The target is a GIY-YIG domain-containing protein from Pseudomonadota, possibly a single domain of it.

Target sequence: MRERTPCVYILASRPRGTLYIGVTSDLPGRLYQHRNGVTAGFVARYNVQRLVYFETCEAMDGAIAREKQLKRWHREWKLNLIERANPEWNDLASGLGIAEPLSPGD

Starting minibinder sequence: MEELKKRLEELEKEVKELKKKVKPEGMTQGKYAIKLHYQQLEKIREAIEKGDKKRARFYARKLKNMIDGVEKFVKRREELANQ

In silico complex, binder last:
């Protein structure tokens, strides 16, 4: 019934732009929060909302460890990781059922 | 309600066909998305069983959008593999 999947994810402002690395057990819910302005801080401040990469993990401890590892990587290594799977920097969130709010022009 | 049941069958076929294209190799993201597709199918089925046409239509539209998003990703991966 409740399906929690630990994930490490990367948001970008644009292709090869500003990156944000996060961890969650509910990626669709977390993305919804980011896009509706519920999450304060870096994401809202720099409009870093495009989901360009994610990995599933078997446990939250593993996801947290992976997040820490990725945050320590050189920027170029992070760009290569993203581009290997997503060379056009497409927003992967649409495939996860995350749409923009229904209030156009906001 | 008969239209919604037919729509569910159509969407289920689309998910099954897409699942065949999401190979295990290098497609971890697609496999996760397919898992979410099946969860959405169950939400549609449950709404239909309850006679909740409004929710059934909403969940079906959402699932179709999710399918289209994954299909775009899979199609792009196939194009790159042929280069």
């Amino acid at each position: 019934m409740r399906e929690r999947t630990p994930c490490v994810y990367i948001l970008a402002s644009r292709p090869r732009g500003t990156l944000y690395i996060g961890v969650t057990s509910d990626l669709p819910g977390r993305l919804y929060q980011h896009r509706n302005g519920v999450t304060a801080g870096f994401v809202a401040r720099y409009n870093v909302q495009r989901l360009v990469y994610f990995e599933t993990c078997e446990a939250m401890d593993g996801a947290i460890a992976r997040e820490k590892q990725l945050k320590r990587w050189h920027r170029e290594w992070k760009l290569n990781l993203i581009e290997r799977a997503n060379p056009e920097w497409n927003d992967l969130a649409s495939g996860l059922g995350i749409a923009e709010p229904l209030s156009p022009g906001d | 309600m008969e239209e919604l049941k037919k729509r569910l069958e159509e969407l289920e076929k689309e998910v099954k066909e897409l699942k065949k294209k999401v190979k295990p190799e290098g497609m971890t993201q697609g496999k996760y998305a397919i898992k979410l597709h099946y969860q959405q199918l169950e939400k549609i089925r449950e709404a239909i069983e309850k006679g909740d046409k409004k929710r059934a239509r909403f969940y079906a539209r959402k699932l179709k959008n999710m399918i289209d998003g994954v299909e775009k990703f899979v199609k792009r991966r196939e194009e790159l593999a042929n280069q």

All structures described here, and every gain, loss or tie in binding, were computed rather than measured.

The first candidate carried Gly69Phe and Arg77Leu, both in the binder's third helix, and was predicted to improve binding greatly. Gly69 had only grazed the target's Ser94 and Gly95, whereas the phenylalanine packed against both and against Asp91 and Leu92. Arg77 had barely reached the target's Ala85, while the leucine rested on Pro87. The binder's Phe73 also gained contacts with the target's Asn86 and Asn90. Covering underused surface with nonpolar side chains probably explained the gain, though the two contributions could not be separated. This became the running best.

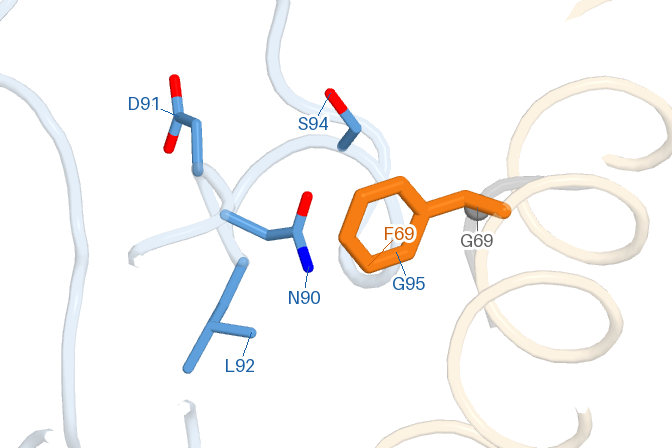
Gly69Phe beside the target's Asp91, Leu92, Ser94 and Gly95, with the old side chain in gray, the new one in orange and target residues in blue. Each close-up shows one of several predicted models, with close polar atoms joined by dashes; only those that persist from model to model count as bonds in the text.

Once Gln29Phe and Leu36Val were introduced in the second helix, binding was expected to stay level with the running best. Gln29 had hydrogen-bonded to the backbone of the target's Phe54. The phenylalanine gave up that bond but touched Phe54, Leu92, Gly95 and Leu96. The shorter valine kept the target's Leu96 and lost Pro28. Gains and losses may have cancelled, and neither mutation was kept.

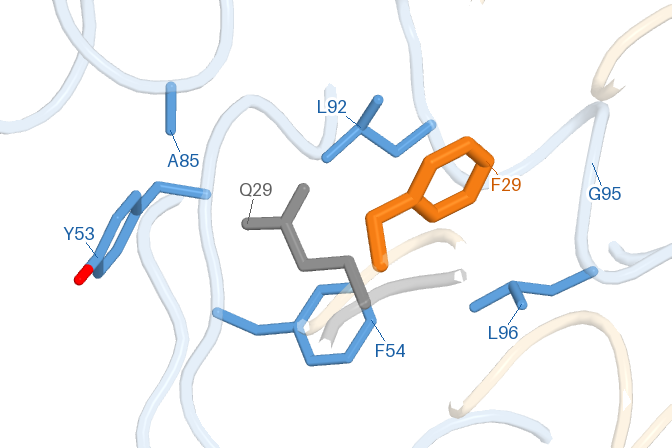
Gln29Phe with the target's Phe54, Leu92, Gly95 and Leu96.

For the candidate with Tyr32Gln and Val70Asn, the prediction was much weaker binding. Tyr32, in the binder's second helix, had spanned the target's Thr5, Leu27, Pro28, Phe54, Thr56 and Leu96. Glutamine formed hydrogen bonds to Thr56 but reached only the strand from Phe54 to Thr56. Val70 had been marginal, and asparagine there made no lasting contact. The likelier cause was the missing aromatic ring, whose broad packing the new hydrogen bonds apparently could not replace.

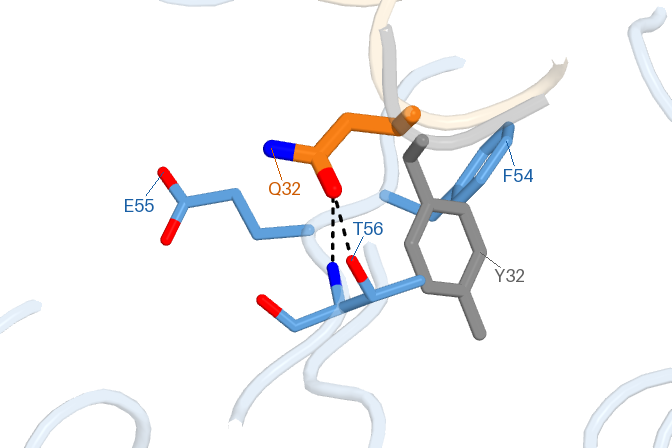
Tyr32Gln with the target's Phe54, Glu55 and Thr56, the old binder laid onto the new pose.

With Arg76His and Leu80Glu, toward the end of the third helix, predicted affinity fell sharply. Arg76 had formed a salt bridge with the target's Glu88, but the shorter, mostly neutral histidine lay against Pro87 instead. Leu80 had packed on that proline, while glutamate only brushed the target's Arg84. The binder's Leu77 also lost Pro87. Giving up a charge pair and nonpolar cover together plausibly loosened this end of the helix.

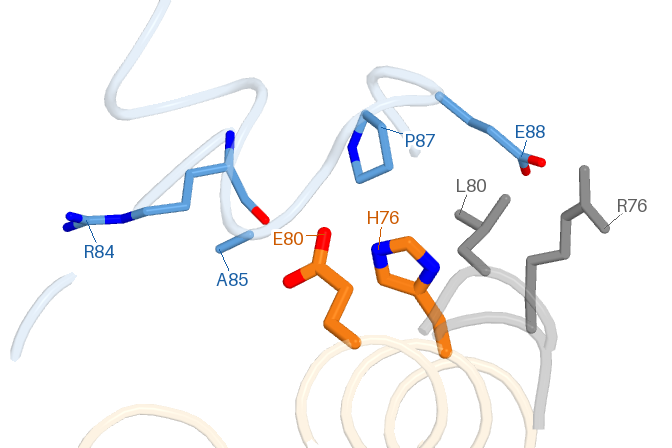
Arg76His and Leu80Glu near the target's Arg84, Pro87 and Glu88.

The Leu36Gln and Arg76Gly form of the binder was modelled as gripping the target less tightly. Leucine had sat against the target's nonpolar Pro28 and Leu96, which the polar glutamine hardly touched. Glycine left nothing to pair with the target's Glu88, and it also tends to destabilize helices. Either mutation could have contributed.

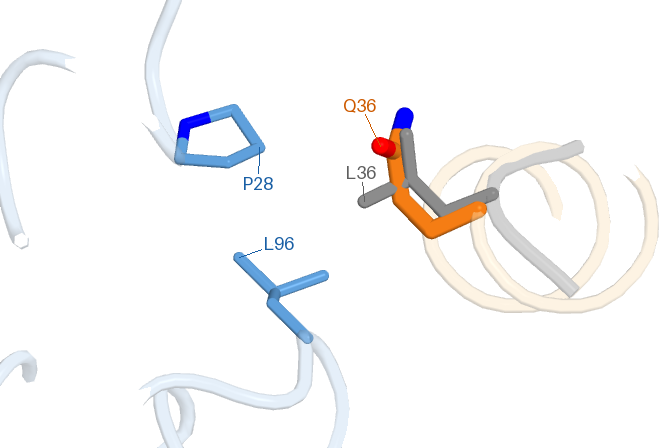
Leu36Gln beside the target's Pro28 and Leu96.

The next candidate bore Leu36Trp and Phe73Glu, and was predicted to bind far less readily. Leu36 had contacted the target's Pro28 and Leu96, and Phe73 its Asn86, Asn90 and Leu92. The mutant could not be placed reliably on the target, so its contacts offered no explanation. Tryptophan may have been too bulky, or glutamate ill suited to lie against a leucine.

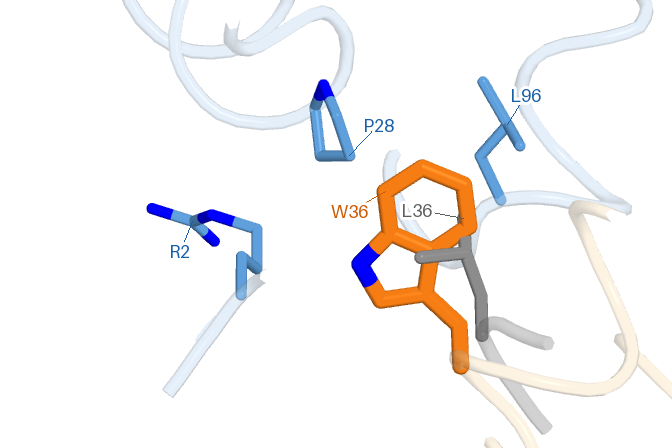
Leu36Trp with the target's Arg2, Pro28 and Leu96.

Lys62Ala came paired with Arg76Tyr, a combination expected to worsen binding greatly. In the running best, these third-helix residues had lain against the target's Gly97 and Glu88, respectively. Again no trustworthy arrangement of the complex emerged. Tyrosine could not have supplied arginine's positive charge, but the cause remained uncertain.

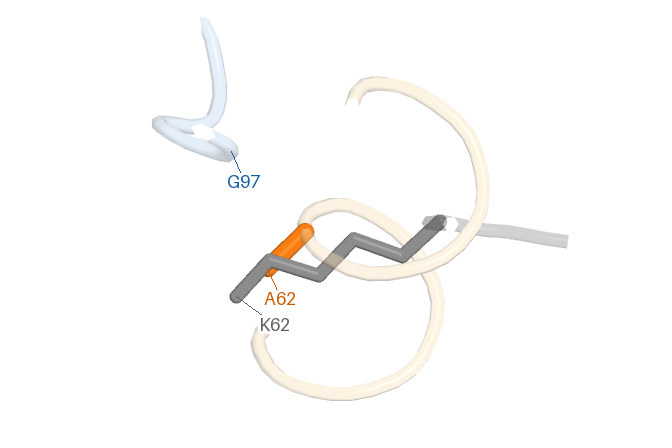
Lys62Ala beside the target's Gly97.

Once Met66Lys and Phe73Leu were made, computed binding dropped far below the running best. Met66 had covered the target's Gly95, Leu96 and Gly97. Lysine kept the latter two and formed a salt bridge with Glu100, while leucine at 73 traded the target's Asn86, Asn90 and Leu92 for Ala85. The binder shifted, and its Tyr32 and Leu36 both came off the target's Leu96. The new charge pair apparently could not make up for the disturbed hydrophobic packing.

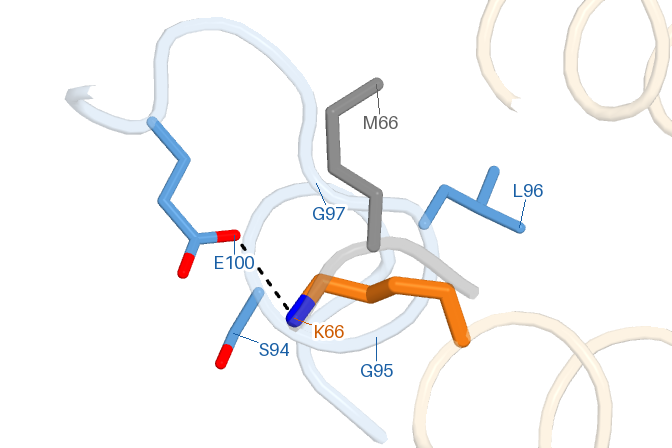
Met66Lys with the target's Gly95, Leu96, Gly97 and Glu100.

For Gly26Thr with Ala33Phe, both in the second helix, the prediction was much stronger binding. Gly26 had made no stable contact, whereas threonine packed against the target's Ala85. Ala33 had scarcely reached the target's Gly95 and Leu96, and phenylalanine engaged both along with Phe54, probably filling a nonpolar gap. The binder's Lys23 and Glu25 also met the target's Arg84 and Glu55, and its Thr28 hydrogen-bonded to the backbone of the target's Thr56, although Phe73 and Leu77 lost some contacts. Both mutations joined Gly69Phe and Arg77Leu in the new running best.

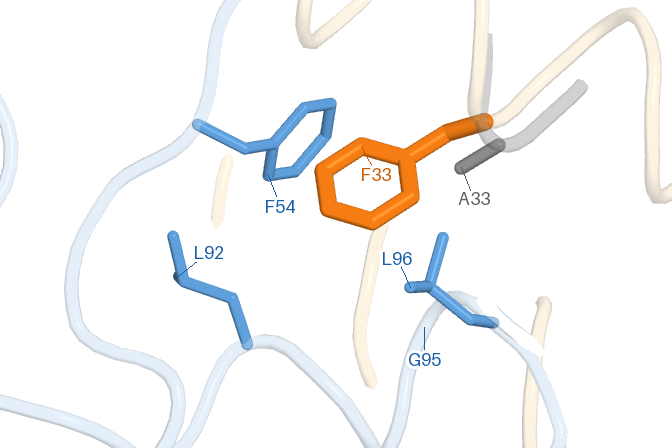
Ala33Phe with the target's Phe54, Leu92, Gly95 and Leu96.

With Phe73Tyr and Leu80Phe, affinity was expected to decrease steeply. Phe73 now rested on the target's Leu92 alone, and tyrosine added Asn86, Asn90 and a hydrogen bond to the Ala85 backbone. Phenylalanine at 80 extended leucine's contact with the target's Pro87 to Glu88. However, the contacts just gained by the binder's Lys23 and Glu25 vanished, as did Thr28's hydrogen bond. Extra bulk on the third helix may have eased the start of the second away from the target.

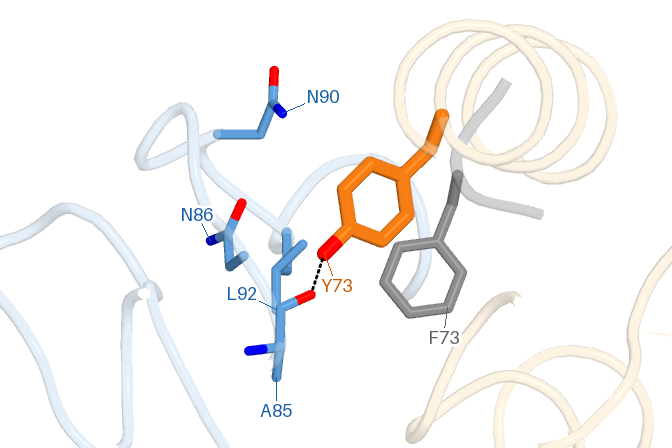
Phe73Tyr with the target's Ala85, Asn86, Asn90 and Leu92.

The Tyr32Ala and Leu80Asp form was predicted to hold the target far less tightly. Alanine retained only the target's Phe54 from the tyrosine's wide footprint, and the binder's Thr28 lost its hold on the target's Thr56. Aspartate replaced leucine's packing on the target's Pro87 with a negative charge close to Glu88. An emptied hydrophobic site and charge repulsion were both plausible causes.

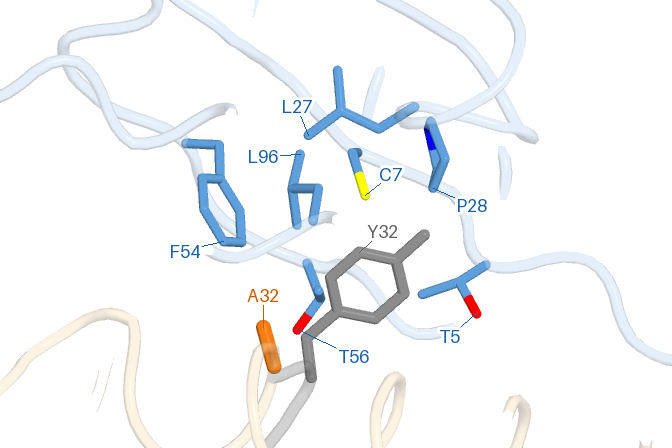
Tyr32Ala with the target's Thr5, Leu27, Phe54, Thr56 and Leu96.

Another candidate took Lys23Trp, in the loop before the second helix, and Thr28Asn, and was computed to bind less readily. Tryptophan lay against the target's Arg84, as lysine had. Thr28 had packed on the target's Thr56 and hydrogen-bonded to its backbone, while asparagine barely reached it. The binder's Glu25 also came close to the like charge of the target's Glu55. Losing the threonine's fit seemed the more direct explanation.

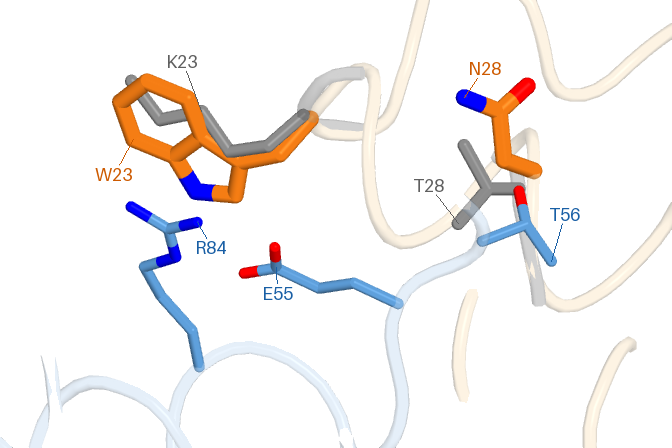
Thr28Asn and Lys23Trp near the target's Glu55, Thr56 and Arg84.

Lys23Arg together with Glu25Ser was expected to leave binding about the same. Arginine kept lysine's contact with the target's Arg84, though it brought two positive charges close together. Serine kept glutamate's contact with the target's Glu55 while removing a negative charge beside it. The electrostatic effects may have offset each other, or both may have been small. The running best was unchanged.

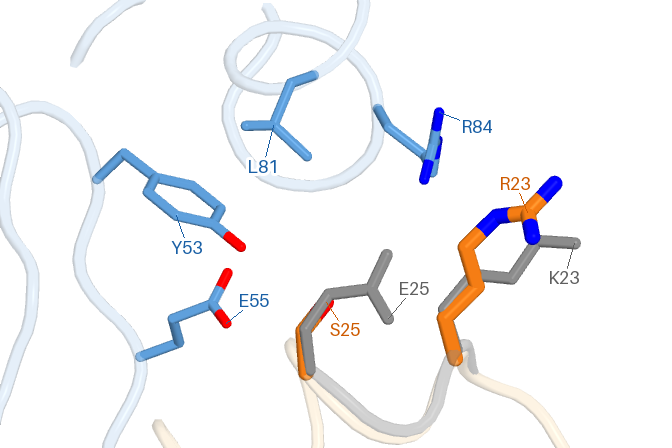
Glu25Ser and Lys23Arg near the target's Glu55 and Arg84.

Once Lys35Tyr and Leu80Met were introduced, predicted binding decreased relative to the running best. Lys35, in the second helix, had formed a salt bridge with the target's Glu3 and a hydrogen bond with Thr5. Tyrosine packed on Glu3 and hydrogen-bonded to it. Methionine added the target's Glu88 to leucine's Pro87 contact. As in the candidate with Leu80Phe, the binder's Lys23 and Glu25 lost their contacts and Thr28 its hydrogen bond, suggesting that a longer side chain at 80 might unsettle that distant patch.

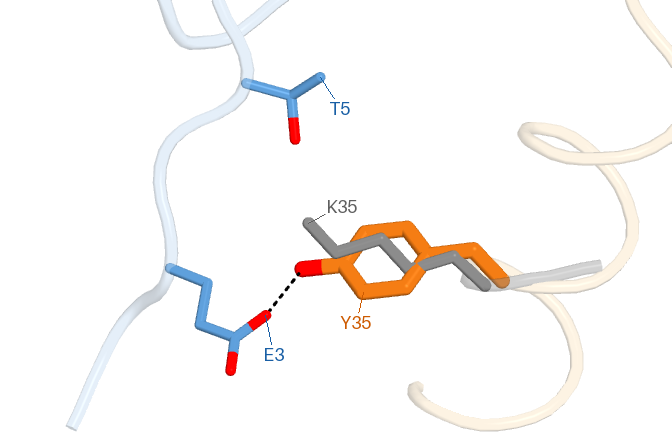
Lys35Tyr beside the target's Glu3 and Thr5.

For Gln39Ala with Asn65Glu, the prediction was essentially unchanged binding. The binder's Gln39 had only skimmed the target's Glu3, and its Asn65 the target's Ser94. Neither replacement made a persistent contact. These rim positions probably had little to lose, and the mutations were not kept.

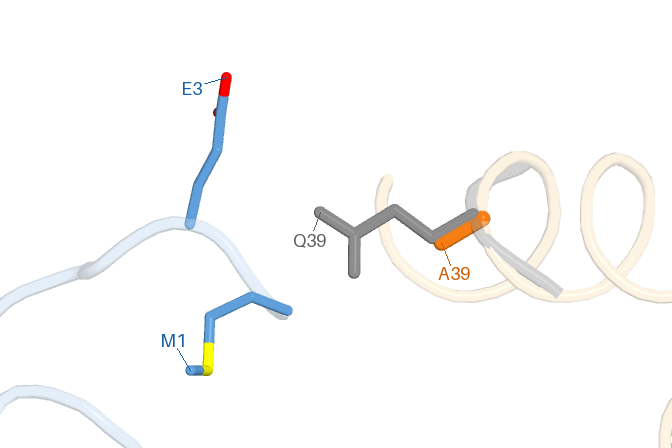
Gln39Ala near the target's Met1 and Glu3.

With Lys35Ser and Lys62Gln, affinity was expected to stay roughly where it was. Serine gave up lysine's links to the target's Glu3 and Thr5, and glutamine barely touched the target's Gly97, where lysine had packed. Both lysines therefore seemed dispensable, perhaps because water competes well for such peripheral contacts. This also argued against lost lysine contacts as the main cause of the drops in the Lys35Tyr and Lys62Ala candidates. The running best stood.

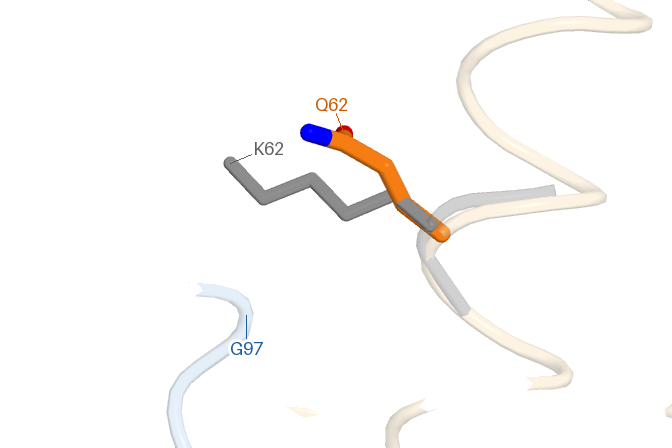
Lys62Gln beside the target's Gly97.

The best design overall carried Gly26Thr, Ala33Phe, Gly69Phe and Arg77Leu. It was predicted to bind far better than the starting design, with a confidently modelled interface in which the binder's Leu77 had settled against the target's Ala85.

Final sequence: MEELKKRLEELEKEVKELKKKVKPETMTQGKYFIKLHYQQLEKIREAIEKGDKKRARFYARKLKNMIDFVEKFVKRLEELANQ

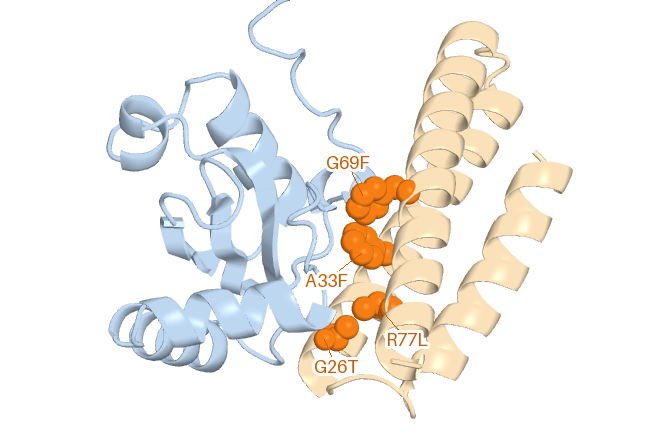
The whole final complex, with the target in pale blue, the binder in pale orange and the side chains that differ from the start as orange spheres.

Because mutations always came in pairs, the preferences at single positions remained inferences. The predictions favored broad nonpolar cover of the target's Phe54 and its stretch from Leu92 to Gly97. On the binder, that meant tyrosine at 32, phenylalanine at 33, 69 and 73, methionine at 66 and a modest aliphatic side chain at 36. Around this core they favored threonine at 26 and leucine at 77 against the target's Ala85, threonine at 28 for the Thr56 backbone, arginine at 76 opposite Glu88 and leucine at 80 on Pro87. Glutamine at 29 supplied another backbone hydrogen bond, though phenylalanine was tolerated there alongside Leu36Val. Binder positions 25, 35, 39, 62 and 65 accepted smaller or differently charged residues.

The predictions disfavored shrinking Tyr32, putting charges into the nonpolar core, replacing Phe73 or Arg76, and placing acidic or longer side chains at 80. New hydrogen bonds and salt bridges did not rescue candidates that gave up core packing. Both large predicted gains came from pairs that put a phenylalanine where a tiny residue had barely reached the target's surface around Gly95.